Mutating a nanobody against a SnoaL-like domain-containing protein

The target is a SnoaL-like domain-containing protein from Actinomycetes, possibly one domain of it: MTSTTTVIDRLVEAINAHDLDAIETCFAPGYSVTTPAHPARSFTGRENVRRNWEGILAAHPTVYARAESRVHSGDEIWAEWEYTSDVGEHGQFWFRGVAITVISQGVIESARFYVEPVDTEGSPVRW

The starting binder is this nanobody, numbered sequentially along its chain: QVQLQESGGGLVQPGGSLRLSCAASGTILSDNVVGWYRQAPGKERELVASIFIFGMASYAESVEGRFTISRDNVKNTLYLQMNSLKPEDTAMYYCRDFNSKSWGQGTQVTVSS

A model of the two together, with the target as the first chain:
């Protein structure tokens, strides 16, 4: 098991192929996710992952993802994610952050997300 | 059957603010990716803002920093807070549910001195 291919690799490929079926299969049926900085956003069910990506791809058809700087810790993979789209008629979809995924039986069983929109201009605080 | 109804448009002076609402029935907005489009006279509809299931939002460059998309899951309502309005923001504004591919009827925003 030299495994240069992880479920994270499969997920990145599935997102970049815009393949909703492949995206969904990267997750356990009972998948759960939390967003600790925004705890009210937590959800369960891999079908909601599919619904989220269906909507994202419809709104931003040039979106692609990458997962870099991976660290394995027990059953967890910590990765720096980036999601981006072309700047154009739809505006730019551009987010970066860390996702911590718990892997079991070759699929993502749960995750903790710390993802923020990218701000290159240091936008002032709005009143 | 999914129904989306916008409200809150009107006439406002440059620099002013408006808050648009989109009430939904037949769908649960918090389960879906939803957003706002606008269409100025003689132009194509353009995506203004989207909000995703995790609550992250995306904005067109022309409105970044001035507009804020949000939703109230209890009321099943999507909002667009528009600040520092400019004449080029004049348009019909439409609510969109990207998962059901549904549109609202639109609400007019007119920014003039």
């Amino acid at each position: 098991m030299t495994s240069t291919t992880t479920v994270i690799d499969r997920l990145v490929e599935a997102i970049n192929a815009h393949d909703l079926d492949a995206i969904e299969t990267c997750f356990a049926p009972g998948y759960s996710v939390t967003t600790p900085a925004h705890p009210a956003r937590s959800f369960t069910g891999r079908e909601n992952v599919r619904r989220n990506w269906e909507g994202i791809l419809a709104a931003h058809p040039t979106v692609y993802a990458r997962a870099e700087s991976r660290v394995h810790s027990g059953d967890e993979i910590w990765a720096e994610w980036e999601y981006t789209s072309d700047v154009g008629e739809h505006g730019q979809f551009w987010f970066r952050g860390v996702a911590i995924t718990v892997i079991s039986q070759g699929v993502i069983e749960s995750a903790r997300f710390y993802v923020e929109p990218v701000d290159t201009e240091g936008s002032p605080v709005r009143w | 059957q999914v129904q989306l109804q916008e409200s809150g448009g009107g006439l406002v002076q440059p620099g002013g603010s408006l808050r648009l609402s989109c009430a939904a029935s037949g769908t649960i907005l918090s389960d879906n990716v939803v957003g706002w489009y606008r269409q100025a006279p003689g132009k194509e509809r353009e995506l203004v803002a989207s909000i995703f299931i995790f609550g992250m939002a995306s904005y067109a460059e022309s409105v970044e920093g001035r507009f804020t998309i949000s939703r109230d899951n209890v009321k099943n309502t999507l909002y667009l807070q528009m600040n520092s309005l400019k004449p080029e923001d004049t348009a019909m504004y439409y609510c969109r549910d990207f998962n059901s591919k549904s549109w609202g009827q639109g609400t007019q925003v007119t920014v003039s001195s």

All structures and outcomes here are computed rather than measured, and real binding may differ.

The first trial changes binder Asp31 to Asn in CDR1 and Phe54 to Leu in CDR2, and engagement with the target will likely be enhanced. Residue 31 loses its charge but keeps its backbone hydrogen bond to target Arg51. The smaller Leu54 still lies against target Val33 and Phe43, trading Phe113 for Ser42. Either mutation could be responsible, and both enter the baseline, the best design so far, on which each new trial is built.

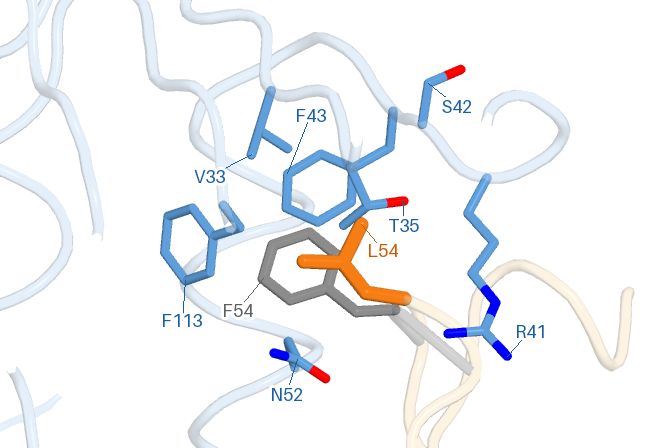
Binder Phe54 to Leu near target Val33, Ser42, Phe43 and Phe113, with the old side chain gray, the new one orange and target residues blue. These views use one predicted model apiece and draw its polar contacts as dashes; only those that persist from model to model count as bonds in the text.

With Asn31 to Leu and Ser100 to Thr, the binder likely ranks far below the baseline. Residue 31 loses its backbone hydrogen bond and only grazes target Arg51, while binder Ile53 also leaves that arginine and Leu54 slips off target Val33 and Ser42. Residue 100, in CDR3, has no lasting contact in either form, so suspicion falls on Leu31, though it is not tested alone. The pair is dropped.

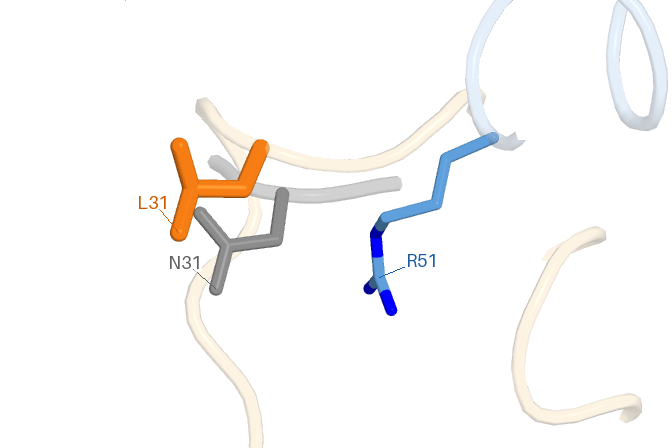
Binder Asn31 to Leu beside target Arg51.

The variant carrying binder Phe52 to Asn and Ser100 to Thr shows a predicted gain in affinity. The phenylalanine lay against target Ile56, His60 and Phe93, whereas the asparagine meets target Asn52 and Ile56. Binder Ser50 now hydrogen bonds to target His60, and binder Ser58 reaches Phe93, suggesting that removing the ring makes room for its neighbors. Hydrogen bonds to target Arg41 and Glu54 disappear, and Thr100 remains off the interface. Both mutations are carried forward.

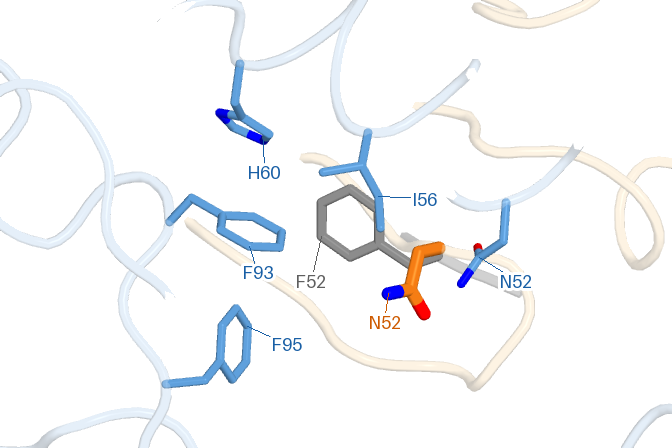
Binder Phe52 to Asn among target Asn52, Ile56, His60 and Phe93.

In silico, changing binder Leu54 to Ile should lower affinity for the target. Leucine in this baseline touches target Val33, Phe43 and Phe113, and isoleucine keeps the aromatic partners but loses Val33. The two side chains are equal in size and similarly hydrophobic, so shape is the probable cause: isoleucine branches closer to the backbone. Leu54 stays.

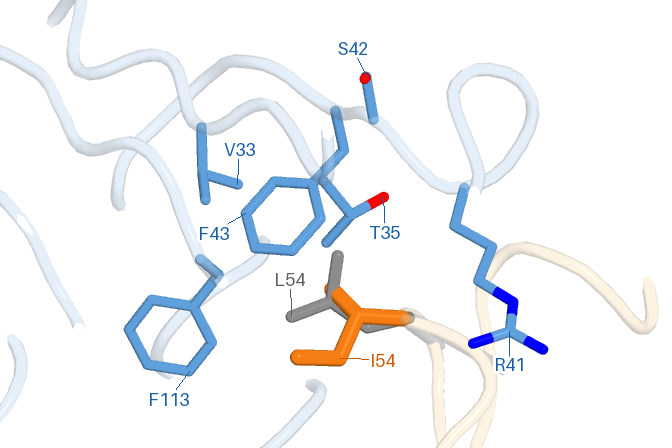
Binder Leu54 to Ile near target Val33, Phe43 and Phe113.

Owing to the mutation of binder Asn52 to Thr, the modelled complex strengthens. Threonine keeps target Ile56 and exchanges target Asn52 for Phe93, while binder Leu54 picks up target Thr35. A small side chain bearing a methyl group plausibly suits these nonpolar neighbors better than an amide does, without restoring the bulk of phenylalanine. Thr52 joins the baseline.

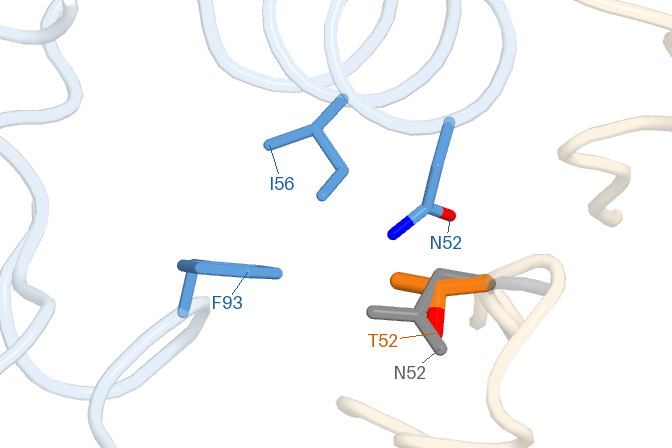
Binder Asn52 to Thr beside target Asn52, Ile56 and Phe93.

For binder Ile28 to Thr together with Val34 to Leu, predicted binding moves in no clear direction. Neither CDR1 position holds a steady contact with the target before or after, which probably explains why a change in polarity at one and size at the other matters so little. The baseline is unchanged.

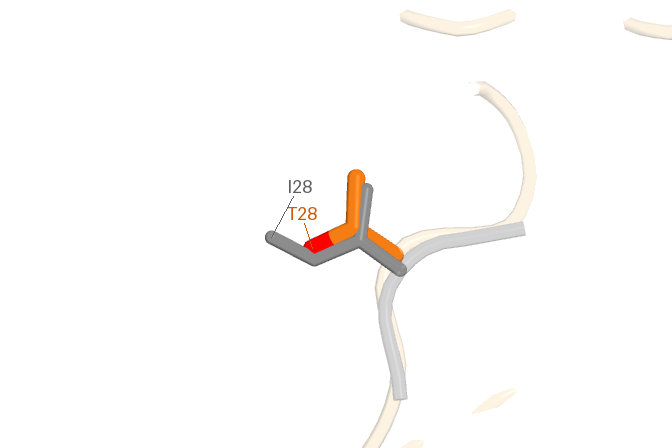
Binder Ile28 to Thr, with no target residue near enough to be drawn.

If the binder takes on Ser50 to His and Leu54 to Thr, its engagement will likely be severely impaired. His50 keeps the hydrogen bond to target His60 and adds packing against Ala59, His60 and Phe93, although binder Ser58 loses Phe93. Thr54 retains only target Phe43, where leucine also covered Val33, Thr35, Ser42 and Phe113. The shorter, more polar threonine may leave that patch underfilled, but the histidine could share the blame. Neither is kept.

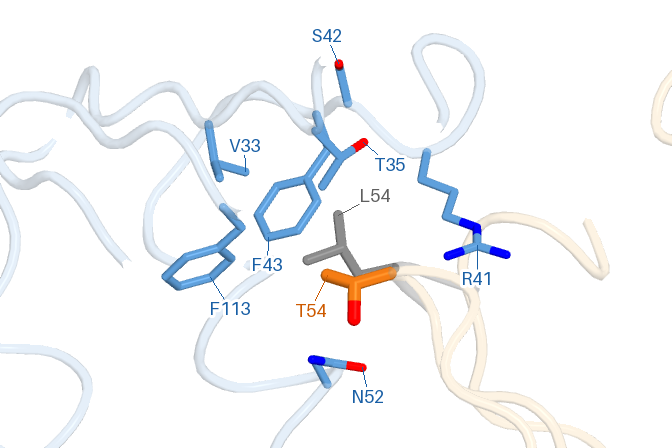
Binder Leu54 to Thr near target Val33, Thr35, Ser42, Phe43 and Phe113.

With Leu54 to Tyr and Tyr59 to Thr, the binder likely ranks below the baseline. Tyr54 holds target Val33 and Phe43 but loses Thr35, Ser42 and Phe113, perhaps because a long, flat ring fits poorly. Residue 59 only brushes target Gly91 and Gln92 either way. Binder Glu64 also comes near target Glu121, a possible source of repulsion. Both mutations are set aside.

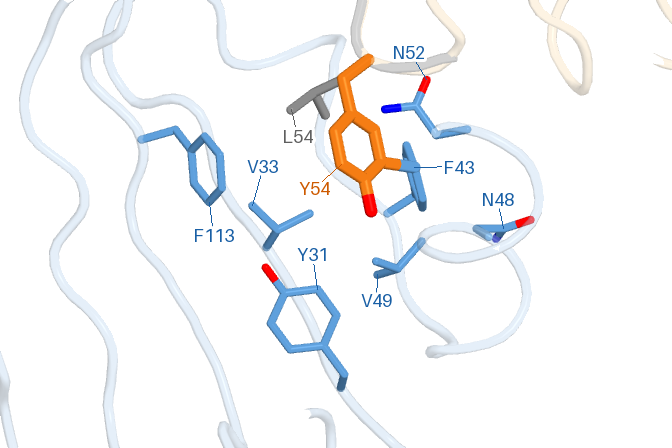
Binder Leu54 to Tyr among target Val33, Phe43, Asn48 and Phe113.

The variant combining binder Gly55 to Pro and Phe98 to Tyr shows a large predicted loss of affinity. Proline rests against target Arg41, which glycine hardly reached, and Tyr98 covers target Gly55, Ala58 and Ala59 just as phenylalanine did. Binder Ser58 loses target Phe95, but the contacts do little to explain so large a drop. Proline may strain the CDR2 loop, or the added hydroxyl may be poorly accommodated. The baseline stands.

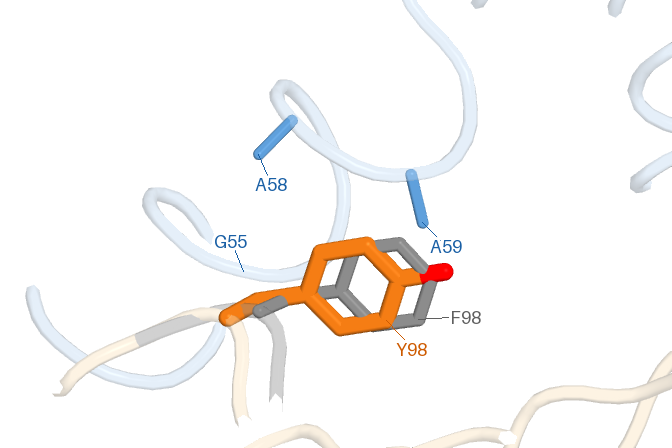
Binder Phe98 to Tyr beside target Gly55, Ala58 and Ala59.

In silico, binder Val33 to Asn with Phe98 to Leu should lower affinity sharply. Asn33 keeps valine's contacts with target Asn52 and Gly55 and adds a hydrogen bond to the Asn52 backbone. Leu98, however, scarcely reaches target Gly55, Ala58 and Ala59, small residues that form a flat stretch of helix where a broad ring can lie. The bond from binder Ser50 to target His60 also goes. Lost contacts seem to outweigh new ones, and neither mutation is retained.

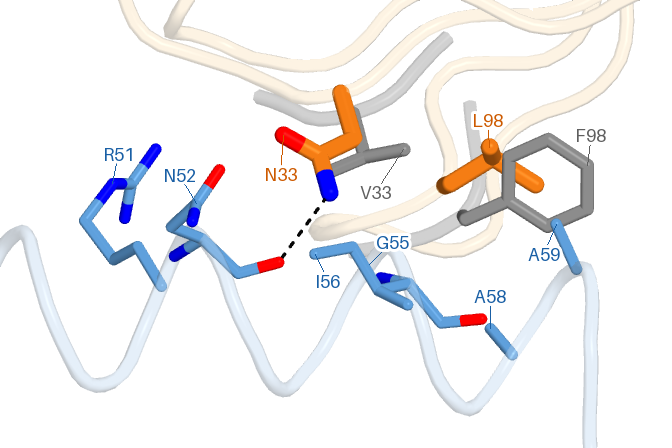
Binder Val33 to Asn and Phe98 to Leu along target Asn52, Gly55, Ala58 and Ala59.

When the only mutation is binder Leu54 to Phe, the modelled complex weakens. The original residue regains a backbone hydrogen bond to target Arg41 and keeps Phe43, but it meets Asn48 and Asn52 in place of Val33, Thr35, Ser42 and Phe113. Binder Ile53 also loses target Phe43. This reversal isolates the preference for leucine, which stays, and suggests that the ring settles among more polar neighbors because it fits leucine's site poorly.

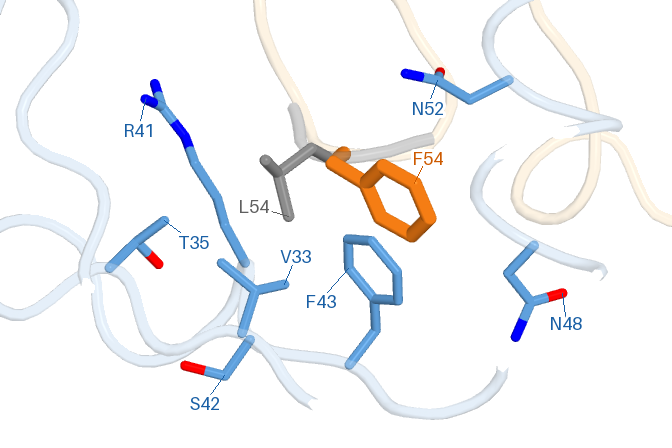
Binder Leu54 to Phe near target Arg41, Phe43, Asn48 and Asn52.

For binder Tyr59 to Phe with Phe98 to Met, predicted binding stays about level. Residue 59 remains at the fringe, near target Gln92. Met98 holds target Gly55 and Ala59 though not Ala58, so a long, flexible hydrophobic chain can apparently stand in for the ring. Binder Asn31 and Asn32 lose their hydrogen bonds to target Arg51, perhaps offset as binder Asn99 bonds to target Glu54 and binder Leu47 meets Ala59. With no clear gain, the baseline is kept.

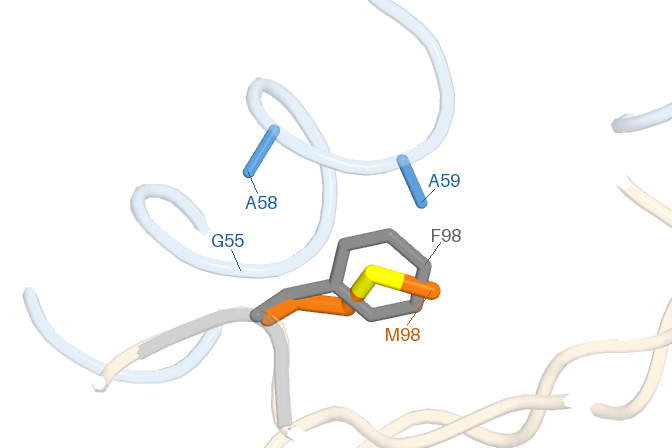
Binder Phe98 to Met beside target Gly55, Ala58 and Ala59.

If the binder takes on Val33 to Ile and Asn99 to Glu, its engagement will likely be greatly impaired. Asn99 lay against target Arg51 and hydrogen bonded to its backbone, but Glu99 finds no stable partner, and Ile33 keeps target Gly55 while losing Asn52. The whole binder shifts, shedding further hydrogen bonds to Arg51 and His60. Glutamate cannot donate a hydrogen bond as asparagine does and may be repelled by target Glu54, though the bulkier Ile33 could contribute. Both are discarded.

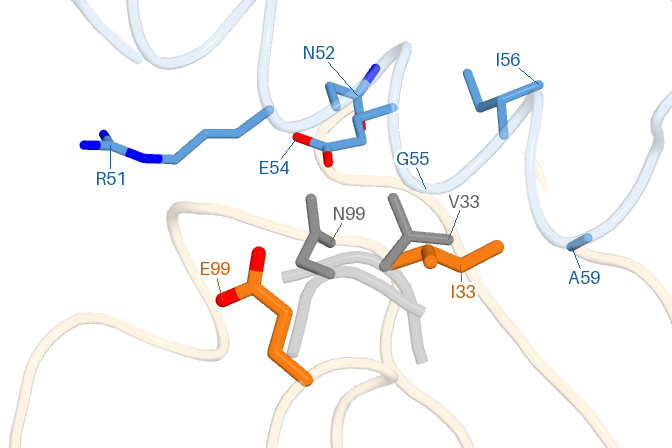
Binder Val33 to Ile and Asn99 to Glu near target Arg51, Asn52, Glu54 and Gly55.

With Val33 to Asn and Asn99 to Arg, the binder likely ranks far below the baseline. The old residues sat against target Arg51, Asn52 and Gly55, but this variant cannot be placed reliably on the target, so there are no new contacts to interpret. Arginine may simply be too long for asparagine's place. Neither mutation goes forward.

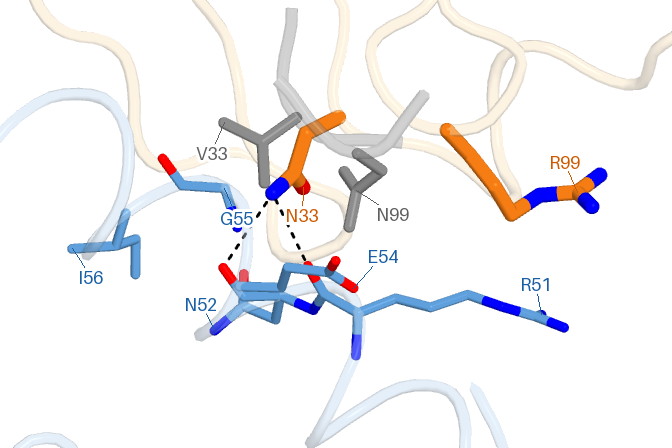
Binder Val33 to Asn and Asn99 to Arg, shown with target Arg51, Asn52, Glu54 and Gly55.

The variant with binder Asn99 to Tyr alone shows a large predicted loss of affinity. Tyrosine still leans on target Arg51 but makes no hydrogen bond to its backbone, and extra packing by binder Leu47 and Met56 does not compensate. Together with the glutamate and arginine variants, this suggests that the position needs a compact amide able to meet the target backbone. Asn99 remains.

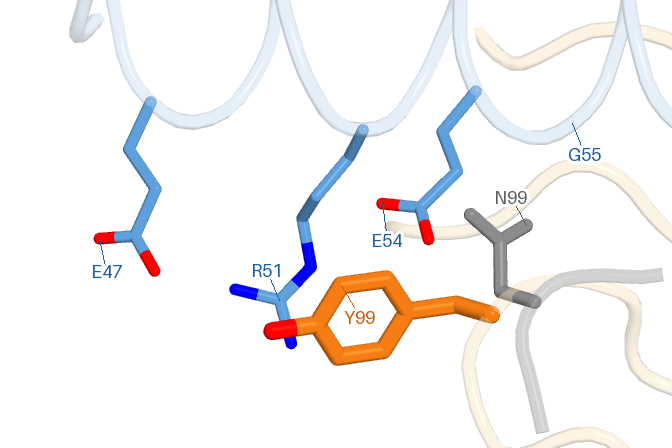
Binder Asn99 to Tyr near target Glu47, Arg51, Glu54 and Gly55.

In silico, binder Leu54 to Phe with Gly55 to Gln should lower affinity. Phe54 touches target Val33, Phe43 and Asn52 but gives up Thr35, Ser42 and Phe113, while Gln55 merely skims target Ala40 and Arg41. The result resembles that of Phe54 alone, so glutamine appears to offer no rescue, and the pair is dropped.

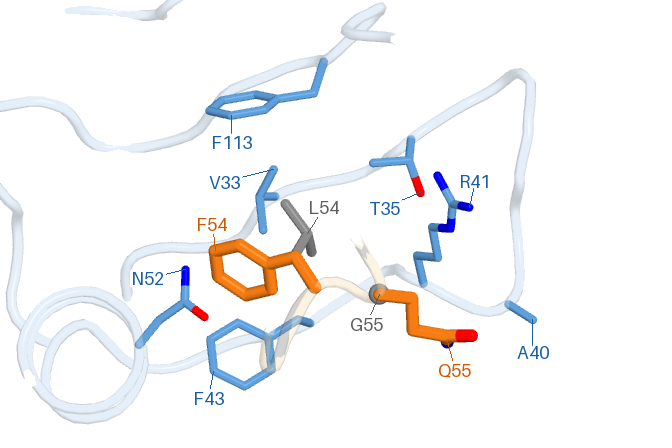
Binder Leu54 to Phe and Gly55 to Gln near target Val33, Ala40, Arg41, Phe43 and Asn52.

Owing to the mutation of binder Met56 to Val, the modelled complex weakens greatly. Methionine rests on target Phe95 and in several other variants reaches Tyr83, Phe93 or Val115. The valine variant has no trustworthy placement, so it is only an inference that a short, branched side chain cannot reach this largely aromatic surface. Met56 is retained.

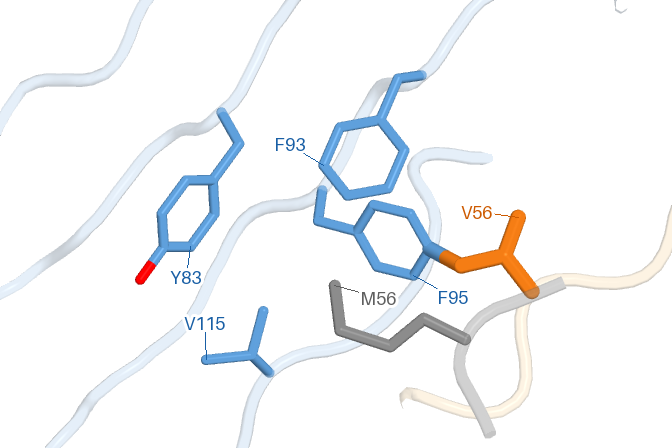
Binder Met56 to Val, shown with target Tyr83, Phe93, Phe95 and Val115.

The best design overall carries Asp31 to Asn, Phe52 to Thr, Phe54 to Leu and Ser100 to Thr. It is predicted to bind far better than the starting nanobody, and its interface is modelled with confidence.

Its sequence is: QVQLQESGGGLVQPGGSLRLSCAASGTILSNNVVGWYRQAPGKERELVASITILGMASYAESVEGRFTISRDNVKNTLYLQMNSLKPEDTAMYYCRDFNTKSWGQGTQVTVSS

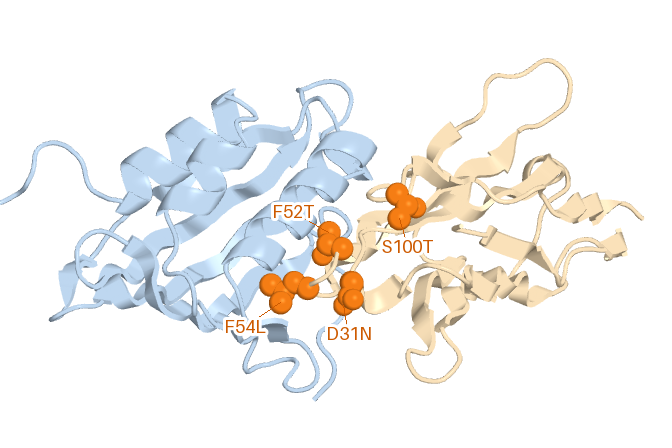
The whole final complex, with the target pale blue, the binder pale orange and the side chains that differ from the start as orange spheres.

The predictions favor a binder whose CDR2 matches the target's hydrophobic surface in shape. Binder position 54 does best with leucine, spanning target Val33, Thr35, Ser42, Phe43 and Phe113, alongside binder Ile53 on target Phe43, Arg51 and Asn52. Position 52 favors a small threonine against target Ile56 and Phe93, with nearby binder Ser50 bonding to target His60. Position 56 favors the reach of methionine toward target Phe95.

Along the target helix, the predictions favor binder Asn99 for its hydrogen bond to the Arg51 backbone, and phenylalanine, or perhaps methionine, at position 98 over target Gly55 and Ala59. Binder Val33 sits on the same helix, and Asn31 and Asn32 add hydrogen bonds to target Arg51, though one variant loses these without clear cost.

The clearest things to avoid are isoleucine or phenylalanine at binder position 54, valine at 56 and tyrosine at 99, each tested alone. Leu31, Asn33 or Ile33, His50, Thr54 or Tyr54, Pro55 or Gln55, Leu98 or Tyr98, and a charged residue at 99 appear only in pairs that fare worse, so their individual costs are uncertain. Added bulk or an extra hydrogen bond is not expected to help if it displaces contacts that already fit.